The target is RlpA, a bacterial endolytic peptidoglycan transglycosylase that cleaves glycan strands in the cell wall. The site is built largely from loops, one running from Asp86 to Arg94 and another from Leu109 to Val113. Alongside them are Ser34, Trp35, Arg43 and Asp97 on strands, and Lys39 and His40 on a helix.

Target sequence: MRIALTLLASLLLGACASQDVVDPQGYRAEGQASWYGAKHHGRKTASGERFDQNALTAAHRQLPFGTRVKVTNLRNGKQVAVRINDRGPYSRGRLIDVSRAAAEQLDMLRQGVAPVRIEALDD

The starting design is a helical minibinder of 88 residues: GIRSQIRLIELEIGDLEMIKEIKAKAERELAEARRAGASKEKIEEIEDFIDLLQRDIETHEDELEIFFKQLKELIEEYLRGGGPELLN

Predicted complex (target, then binder):
């Protein structure tokens, strides 16, 4: 009998406030993106900065705050650079939540979600 | 089409239910931490995590609203005589 023990511990740590921050150098990932906007505008983010739906920012579970990433909408090829200033999203399959302004540049507002690739920028 | 939109809604509802379960677990952890006399920093950490999960819930609820509006539009187009590819 084999038991895969690692996933439960990770979910419990994900339920607590912090996970290990990852090295942004060379970071690449693909997944689903969503966006957040007016309902959240002015609320404090995990970095302590207030969310501004008109700024090019995003939430990510593990990238350091201040990391810049290039987000590519894989459906249409549109791209935008965002700065990580928040944590989440925590649902499975969701990689990044971008601001409304970023979602506008990615042409994903109407769909609500998009398949994306993110690449940390070394700048 | 209509079938793929229904699938998208089903997946989104499943994700929303999962986030709600994670939030409920975090709320129980908060209650336990308070009973144990945990530090102010630990309490705030759990509270902040719960707030982030609540934002995830609200985001998924907004997305579901979008997905249902899109489903309604697809059904209306089909009923007006759109082609059978709308069922896909």
């Amino acid at each position: 009998m084999r038991i895969a023990l690692t996933l439960l511990a990770s979910l419990l740590l994900g339920a607590c406030a912090s996970q290990d921050v990852v090295d942004p150098q060379g970071y690449r990932a693909e997944g689903q993106a969503s966006w957040y906007g007016a309902k959240h505008h002015g609320r404090k983010t995990a970095s302590g900065e207030r969310f501004d739906q008109n700024a090019l920012t995003a939430a990510h579970r593990q990238l350091p705050f201040g990391t810049r990433v290039k987000v590519t909408n894989l459906r249409n090829g549109k791209q935008v650079a965002v700065r990580i200033n928040d944590r989440g999203p925590y649902s499975r399959g969701r990689l990044i939540d971008v601001s409304r302004a970023a979602a506008e540049q990615l042409d994903m507002l109407r769909q609500g979600v998009a398949p994306v690739r993110i690449e940390a920028l070394d700048d | 089409g209509i079938r793929s939109q229904i699938r998208l809604i089903e997946l989104e509802i499943g994700d929303l239910e999962m986030i709600k379960e994670i939030k409920a677990k975090a709320e129980r952890e908060l209650a336990e931490a308070r009973r144990a006399g945990a530090s102010k920093e630990k309490i705030e950490e759990i509270e902040d995590f719960i707030d982030l999960l609540q934002r995830d819930i609200e985001t998924h609820e907004d997305e579901l609203e979008i997905f249902f509006k899109q489903l309604k539009e697809l059904i209306e187009e089909y009923l007006r005589g759109g082609g059978p590819e709308l069922l896909n």

All structures and binding effects here are computed, and however believable they look, none has been measured. Each round makes replacements in the baseline, meaning the best design so far. Replaced residues always belong to the binder, and the partners they touch belong to RlpA. Binder positions 15 and 18 lie on helix 1, and the other replaced positions lie on helix 2.

Round 1 is I66A, which shortens an isoleucine that only grazes the target loop from Leu109 to Gly112. Computed binding goes down. The variant cannot be placed reliably on RlpA, so there are no new contacts to read, but Ile66 may contribute more than its light contact suggests.

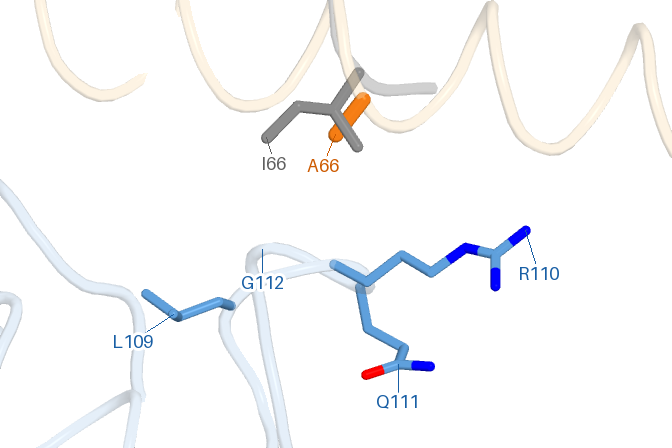
I66A beside target Leu109 to Gly112, with the old side chain in gray, the new one in orange and target residues in blue. Only one of the repeated predictions is pictured each time, with dashes for its possible hydrogen bonds; the text follows the consensus of the predictions, so the two can differ.

Round 2 tries D56L. Asp56 rests against Pro89 and hydrogen-bonds to the backbone of Tyr90, but it also lies near the negatively charged Asp97. The variant scores far below the baseline, and its binding mode is uncertain. Leucine would remove any charge repulsion, but its side chain cannot hydrogen-bond, which probably makes it a poor partner for this stretch of backbone.

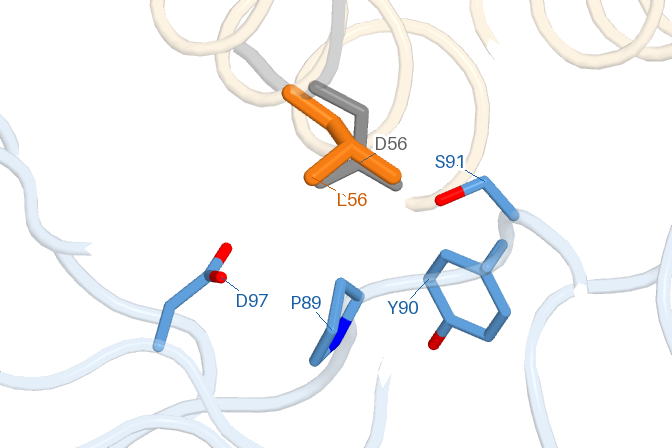
D56L overlaid on the baseline pose, near target Pro89, Tyr90, Ser91 and Asp97.

In round 3, F49L+E63Q, Phe49 starts out against Ala17 and Tyr90, while Glu63 hydrogen-bonds to Ser34, forms a salt bridge with Arg94 and touches Val113. The pair is expected to reduce affinity. No dependable complex emerges, and the cause could be the lost aromatic ring, the lost charge or both.

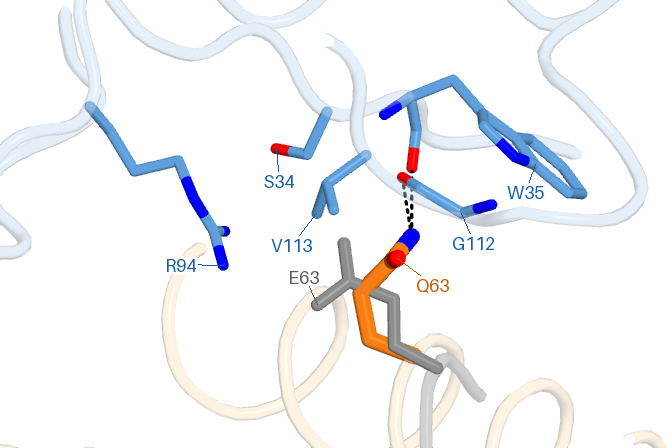
E63Q among target Ser34, Trp35, Arg94 and Val113.

Round 4, F49R+L52W, changes two residues that lean on Tyr90, with Phe49 also reaching Ala17 and Leu52 reaching Arg87. Computed binding drops steeply, leaving no trustworthy pose. A new charge and a much bulkier ring could each upset the packing around the tyrosine.

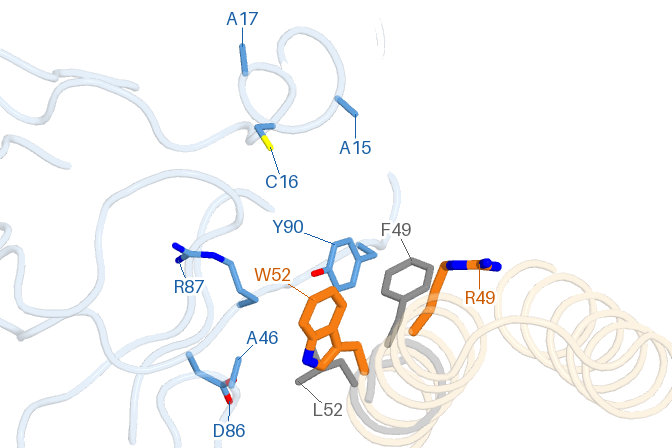
F49R+L52W with target Cys16, Ala17, Arg87 and Tyr90.

Round 5 takes the same leucine, lying against Arg87 and Tyr90, and makes L52S alone. Predicted binding is essentially unchanged, and the starting design remains the baseline. Serine still touches Tyr90 but not Arg87, so a large hydrophobic side chain seems optional here.

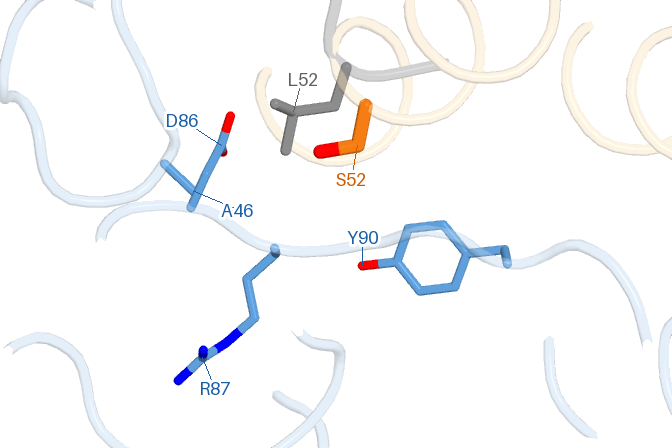
L52S near target Ala46, Asp86, Arg87 and Tyr90.

Round 6 is E63L+Q70N. Glu63 has its contacts with Ser34, Arg94 and Val113, whereas Gln70 merely brushes Arg110 and Gln111. Computed binding goes up, and both replacements carry forward. Leu63 settles against Gly112 and Val113, Asn70 hydrogen-bonds to the Arg110 backbone, and binder Ile66 now meets Trp35. A closer fit along this loop may outweigh the lost salt bridge and several contacts lost by binder Arg55, though neither replacement can be credited alone.

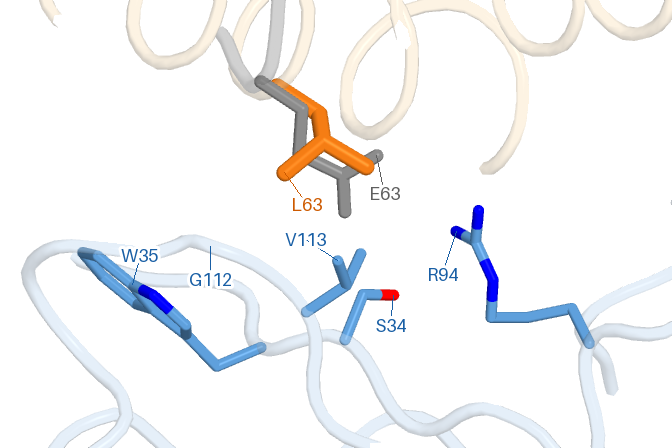
E63L beside target Ser34, Arg94, Gly112 and Val113.

Round 7, I66H+N70D, alters the isoleucine on Trp35 and the asparagine bonded to the Arg110 backbone. It scores far below the new baseline. His66 contacts Arg110 and bonds to its backbone, and Asp70 forms a salt bridge with that arginine while binder Glu73 loses its own. The likely problem is that one ion pair simply displaces another while the hydrophobic contact with Trp35 disappears.

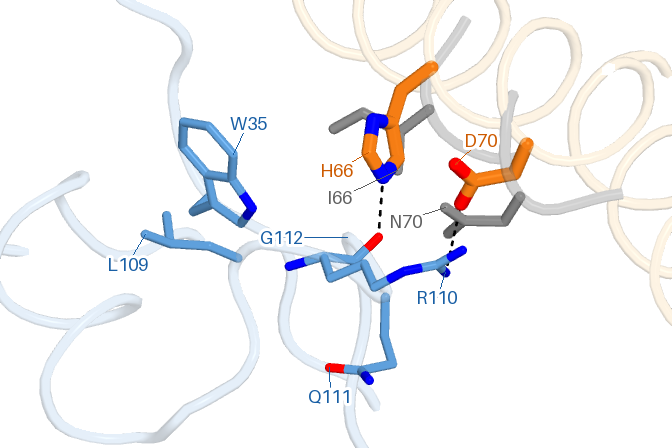
I66H+N70D with target Trp35 and the loop from Leu109 to Gly112.

Round 8 introduces two valines, E58V+I66V, where Glu58 pairs with Arg43 and Ile66 touches Trp35. This is expected to reduce affinity greatly. Val58 lies against His40, and Val66 only skims Leu109 and Arg110. New polar contacts from binder Thr59 to His40 and binder Glu65 to Lys39 apparently cannot make up for the missing salt bridge and tryptophan contact.

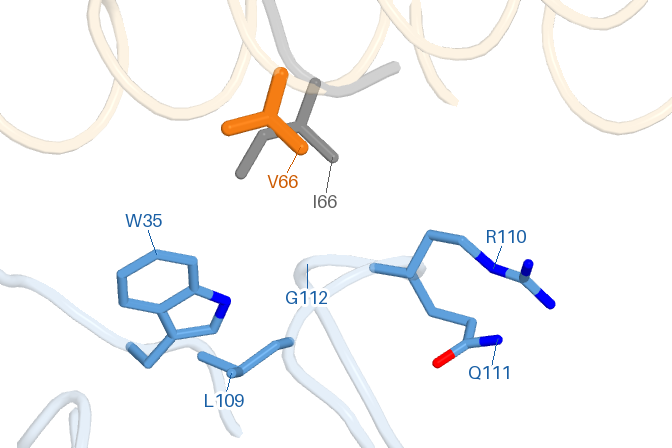
I66V near target Trp35, Leu109 and Arg110.

Round 9 is L63D+I66N, replacing the side chains that cover Gly112, Val113 and Trp35. Computed binding falls a long way. Asp63 pairs with Arg94 and Asn66 bonds to the Arg110 backbone, so both find partners. However, polar groups must shed water to make such bonds, which may leave too little benefit to replace the nonpolar packing.

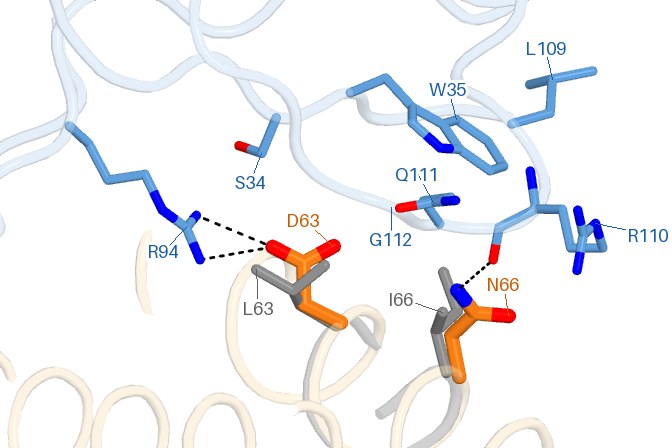
L63D+I66N among target Trp35, Arg94, Arg110 and Gly112.

In round 10, H60W replaces a histidine that hydrogen-bonds to Ser91. The variant scores below the baseline. Tryptophan presses against Ser91 without that bond, and binder Asp15 loses its contact with the serine, suggesting that added bulk is a poor substitute for a well-placed polar group.

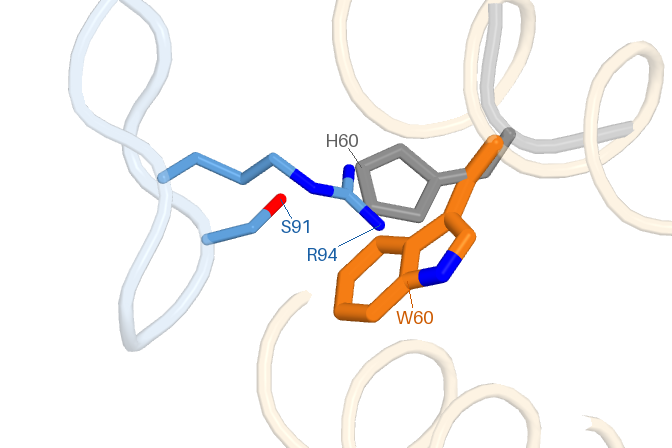
H60W beside target Ser91 and Arg94.

Round 11 moves to helix 1 with D15M+M18E. Asp15 sits against Ser91, and Met18 by now hardly reaches Arg92. The combination is expected to enhance affinity and becomes the baseline. Met15 touches Ser91 and Gly93, while Glu18 touches Ser91 and engages Arg92 through both a salt bridge and a backbone hydrogen bond. Charge pairing is a plausible explanation, although the methionine's share is unknown. Meanwhile, binder Leu52 lets go of Arg87 and binder His60 loses its bond to Ser91.

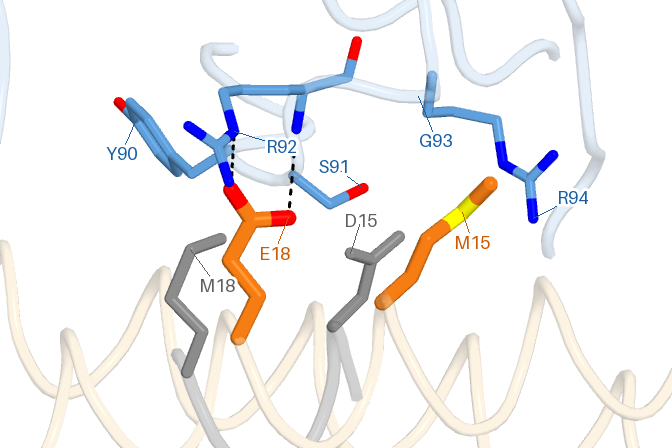
D15M+M18E along the target loop from Tyr90 to Arg94.

Round 12 makes the single replacement R55K, where Arg55 touches His40 and pairs with Asp86. Computed binding goes up, so lysine stays. It preserves both interactions and adds a hydrogen bond to the Arg87 backbone, and the Leu52 and His60 contacts just lost return. The smaller charged tip of lysine probably fits this spot better than arginine's broad guanidinium group.

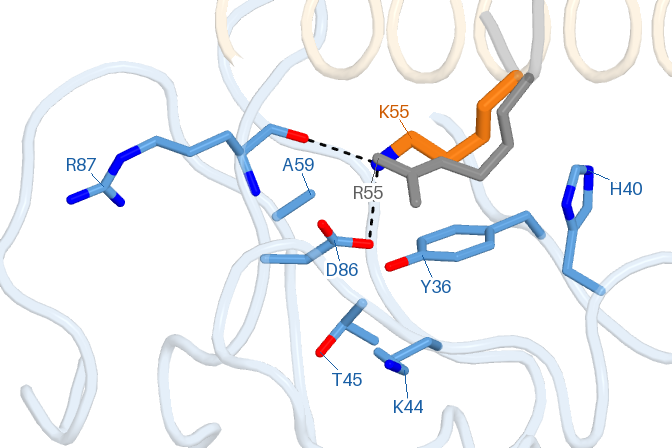
R55K with target Tyr36, His40, Asp86 and Arg87.

Round 13, D56H+H60Y, replaces the residues that hydrogen-bond to the Tyr90 backbone and to Ser91. The result scores far below the baseline. His56 looks well connected, touching Tyr36 and Gly88 through Tyr90 and bonding to Asp97 and the Arg87 backbone, while Tyr60 rests on Ser91. Yet both original hydrogen bonds are gone, as is the backbone bond from binder Lys55. These particular bonds may matter more than the extent of contact.

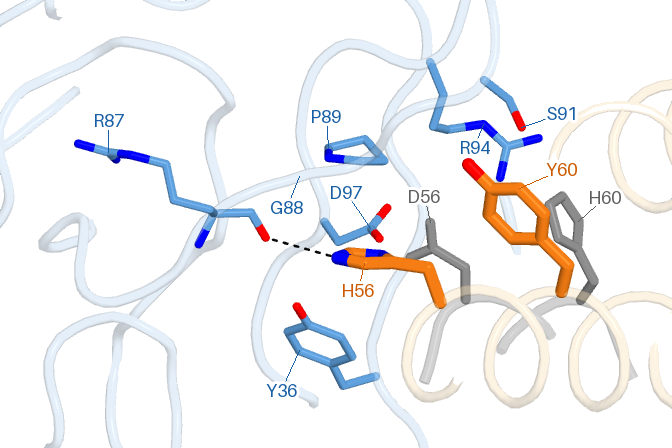
D56H+H60Y near target Tyr36, Arg87, Pro89, Ser91 and Asp97.

Round 14 is L52E+E73Y. Leu52 lies against Arg87 and Tyr90, and Glu73 forms a salt bridge with Arg110. Computed binding goes down. Glu52 hydrogen-bonds to Tyr90, but Tyr73 finds no lasting partner. Since position 52 tolerates serine, the lost salt bridge is a reasonable suspect, though a negative charge at 52 could carry its own cost.

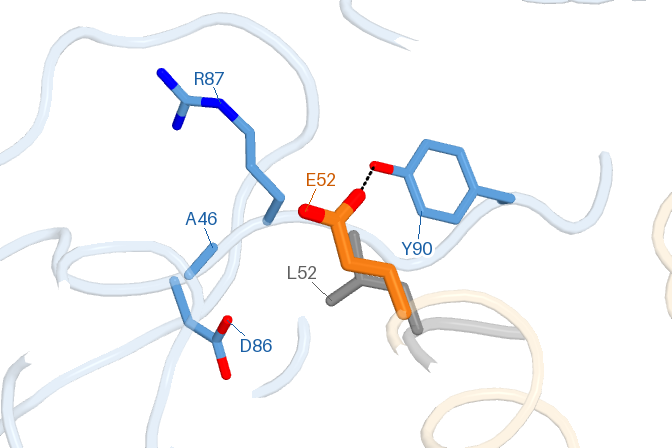
L52E beside target Asp86, Arg87 and Tyr90.

In round 15, K55R+D62P changes the lysine that meets His40, Asp86 and Arg87, along with an aspartate paired with Lys39. A large reduction in affinity is predicted. Arg55 retains only the Asp86 salt bridge, and Pro62 scarcely reaches Lys39. Besides undoing round 12, the pair puts a proline inside a helix, where its missing backbone NH may distort the structure.

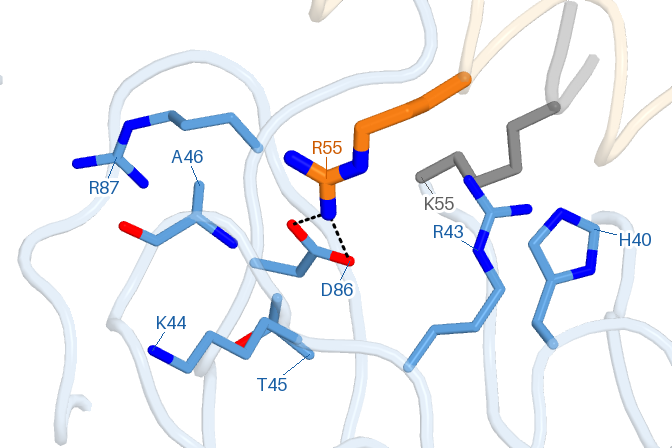
K55R among target His40, Arg43, Asp86 and Arg87.

Round 16 tries E58M+L63G. Glu58 touches Lys39 and His40 and pairs with Arg43, while Leu63 covers Ser34, Gly112 and Val113. The variant scores about level with the baseline and is not kept. Met58 holds the packing without the salt bridge, and Gly63 makes no consistent contact. Neighbours may compensate, as binder Leu8 reaches Val113 and binder Ile66 and Phe67 reach Gly112.

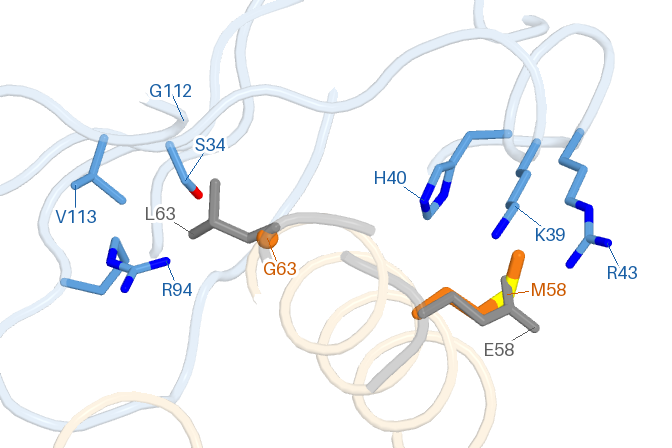
E58M+L63G with target Ser34, Lys39, His40, Arg43 and Val113.

Round 17 is K55Y+I66M, exchanging the lysine at Asp86 and Arg87 and the isoleucine on Trp35. It is expected to reduce affinity. Met66 keeps Trp35 and adds Gly112, whereas Tyr55 lies against His40 and Arg43 with neither of the lysine's polar bonds. Binder Ile19 and Leu52 also come away from Tyr90. The contacts point toward position 55, but the two effects are not separated.

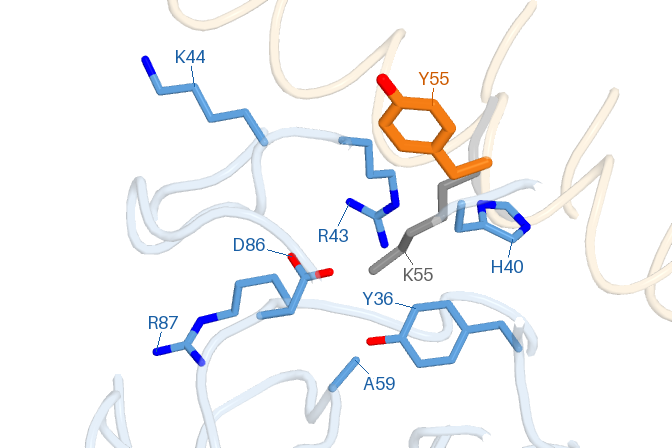
K55Y near target His40, Arg43, Asp86 and Arg87.

Round 18, D56N+H60N, puts amides in place of the aspartate at Pro89 and Tyr90 and the histidine at Ser91. It scores below the baseline. Both hydrogen bonds survive and the like-charge approach to Asp97 is gone, so the local contacts do not explain the decline. A small shift in seating might, since binder Ile19 and Leu52 lose Tyr90 and binder Lys55 loses its backbone bond.

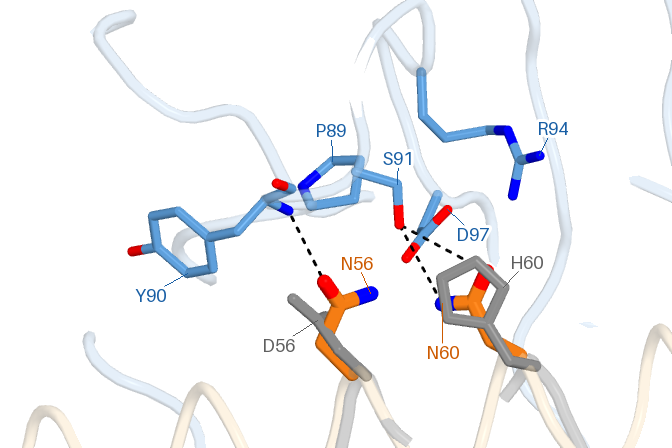
D56N+H60N beside target Pro89, Tyr90, Ser91 and Asp97.

The best design overall is the one from round 12. It carries D15M+M18E+R55K+E63L+Q70N, scores far above the start and has a confidently predicted interface.

Final sequence: GIRSQIRLIELEIGMLEEIKEIKAKAERELAEARRAGASKEKIEEIEDFIDLLQKDIETHEDLLEIFFKNLKELIEEYLRGGGPELLN

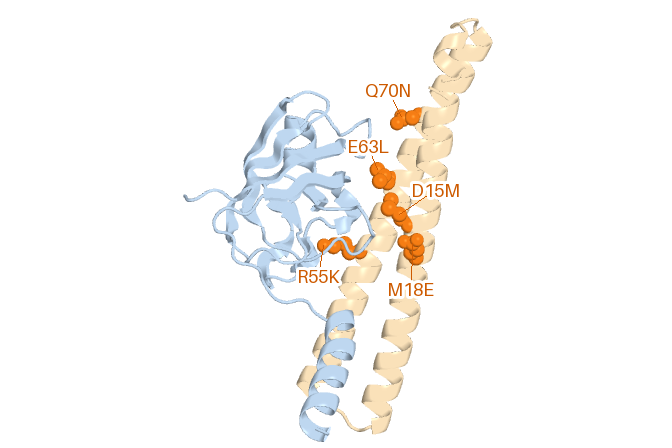
The final complex, with RlpA in pale blue, the binder in pale orange and side chains that differ from the start as orange spheres.

The predictions favor a binder whose helix 2 spans both target loops, with polar groups placed closely along the one from Asp86 to Arg94. That means lysine at 55 for Asp86 and the Arg87 backbone, aspartate at 56 for the Tyr90 backbone, and histidine at 60 for Ser91. Binder Ile19, Phe49, Leu52 and Leu53 surround Tyr90, and helix 1 offers Glu12 to Arg94 and Glu18 to Arg92, the latter favored together with Met15. At the other loop, the preferred arrangement has isoleucine at 66 reaching Trp35, binder Leu63 and Phe67 over Val113, and binder Asn70 and Glu73 engaging Arg110.

Positions 52, 58 and 63 have some latitude, although the last two show it only as a pair. The predictions argue against shortening residue 66 or making it polar, replacing Asp56, enlarging residue 60 or putting proline in helix 2, with some of that evidence coming from combined replacements. Above all, they discourage adding contacts at the expense of the Trp35 packing or the existing hydrogen bonds to the target's loop backbone.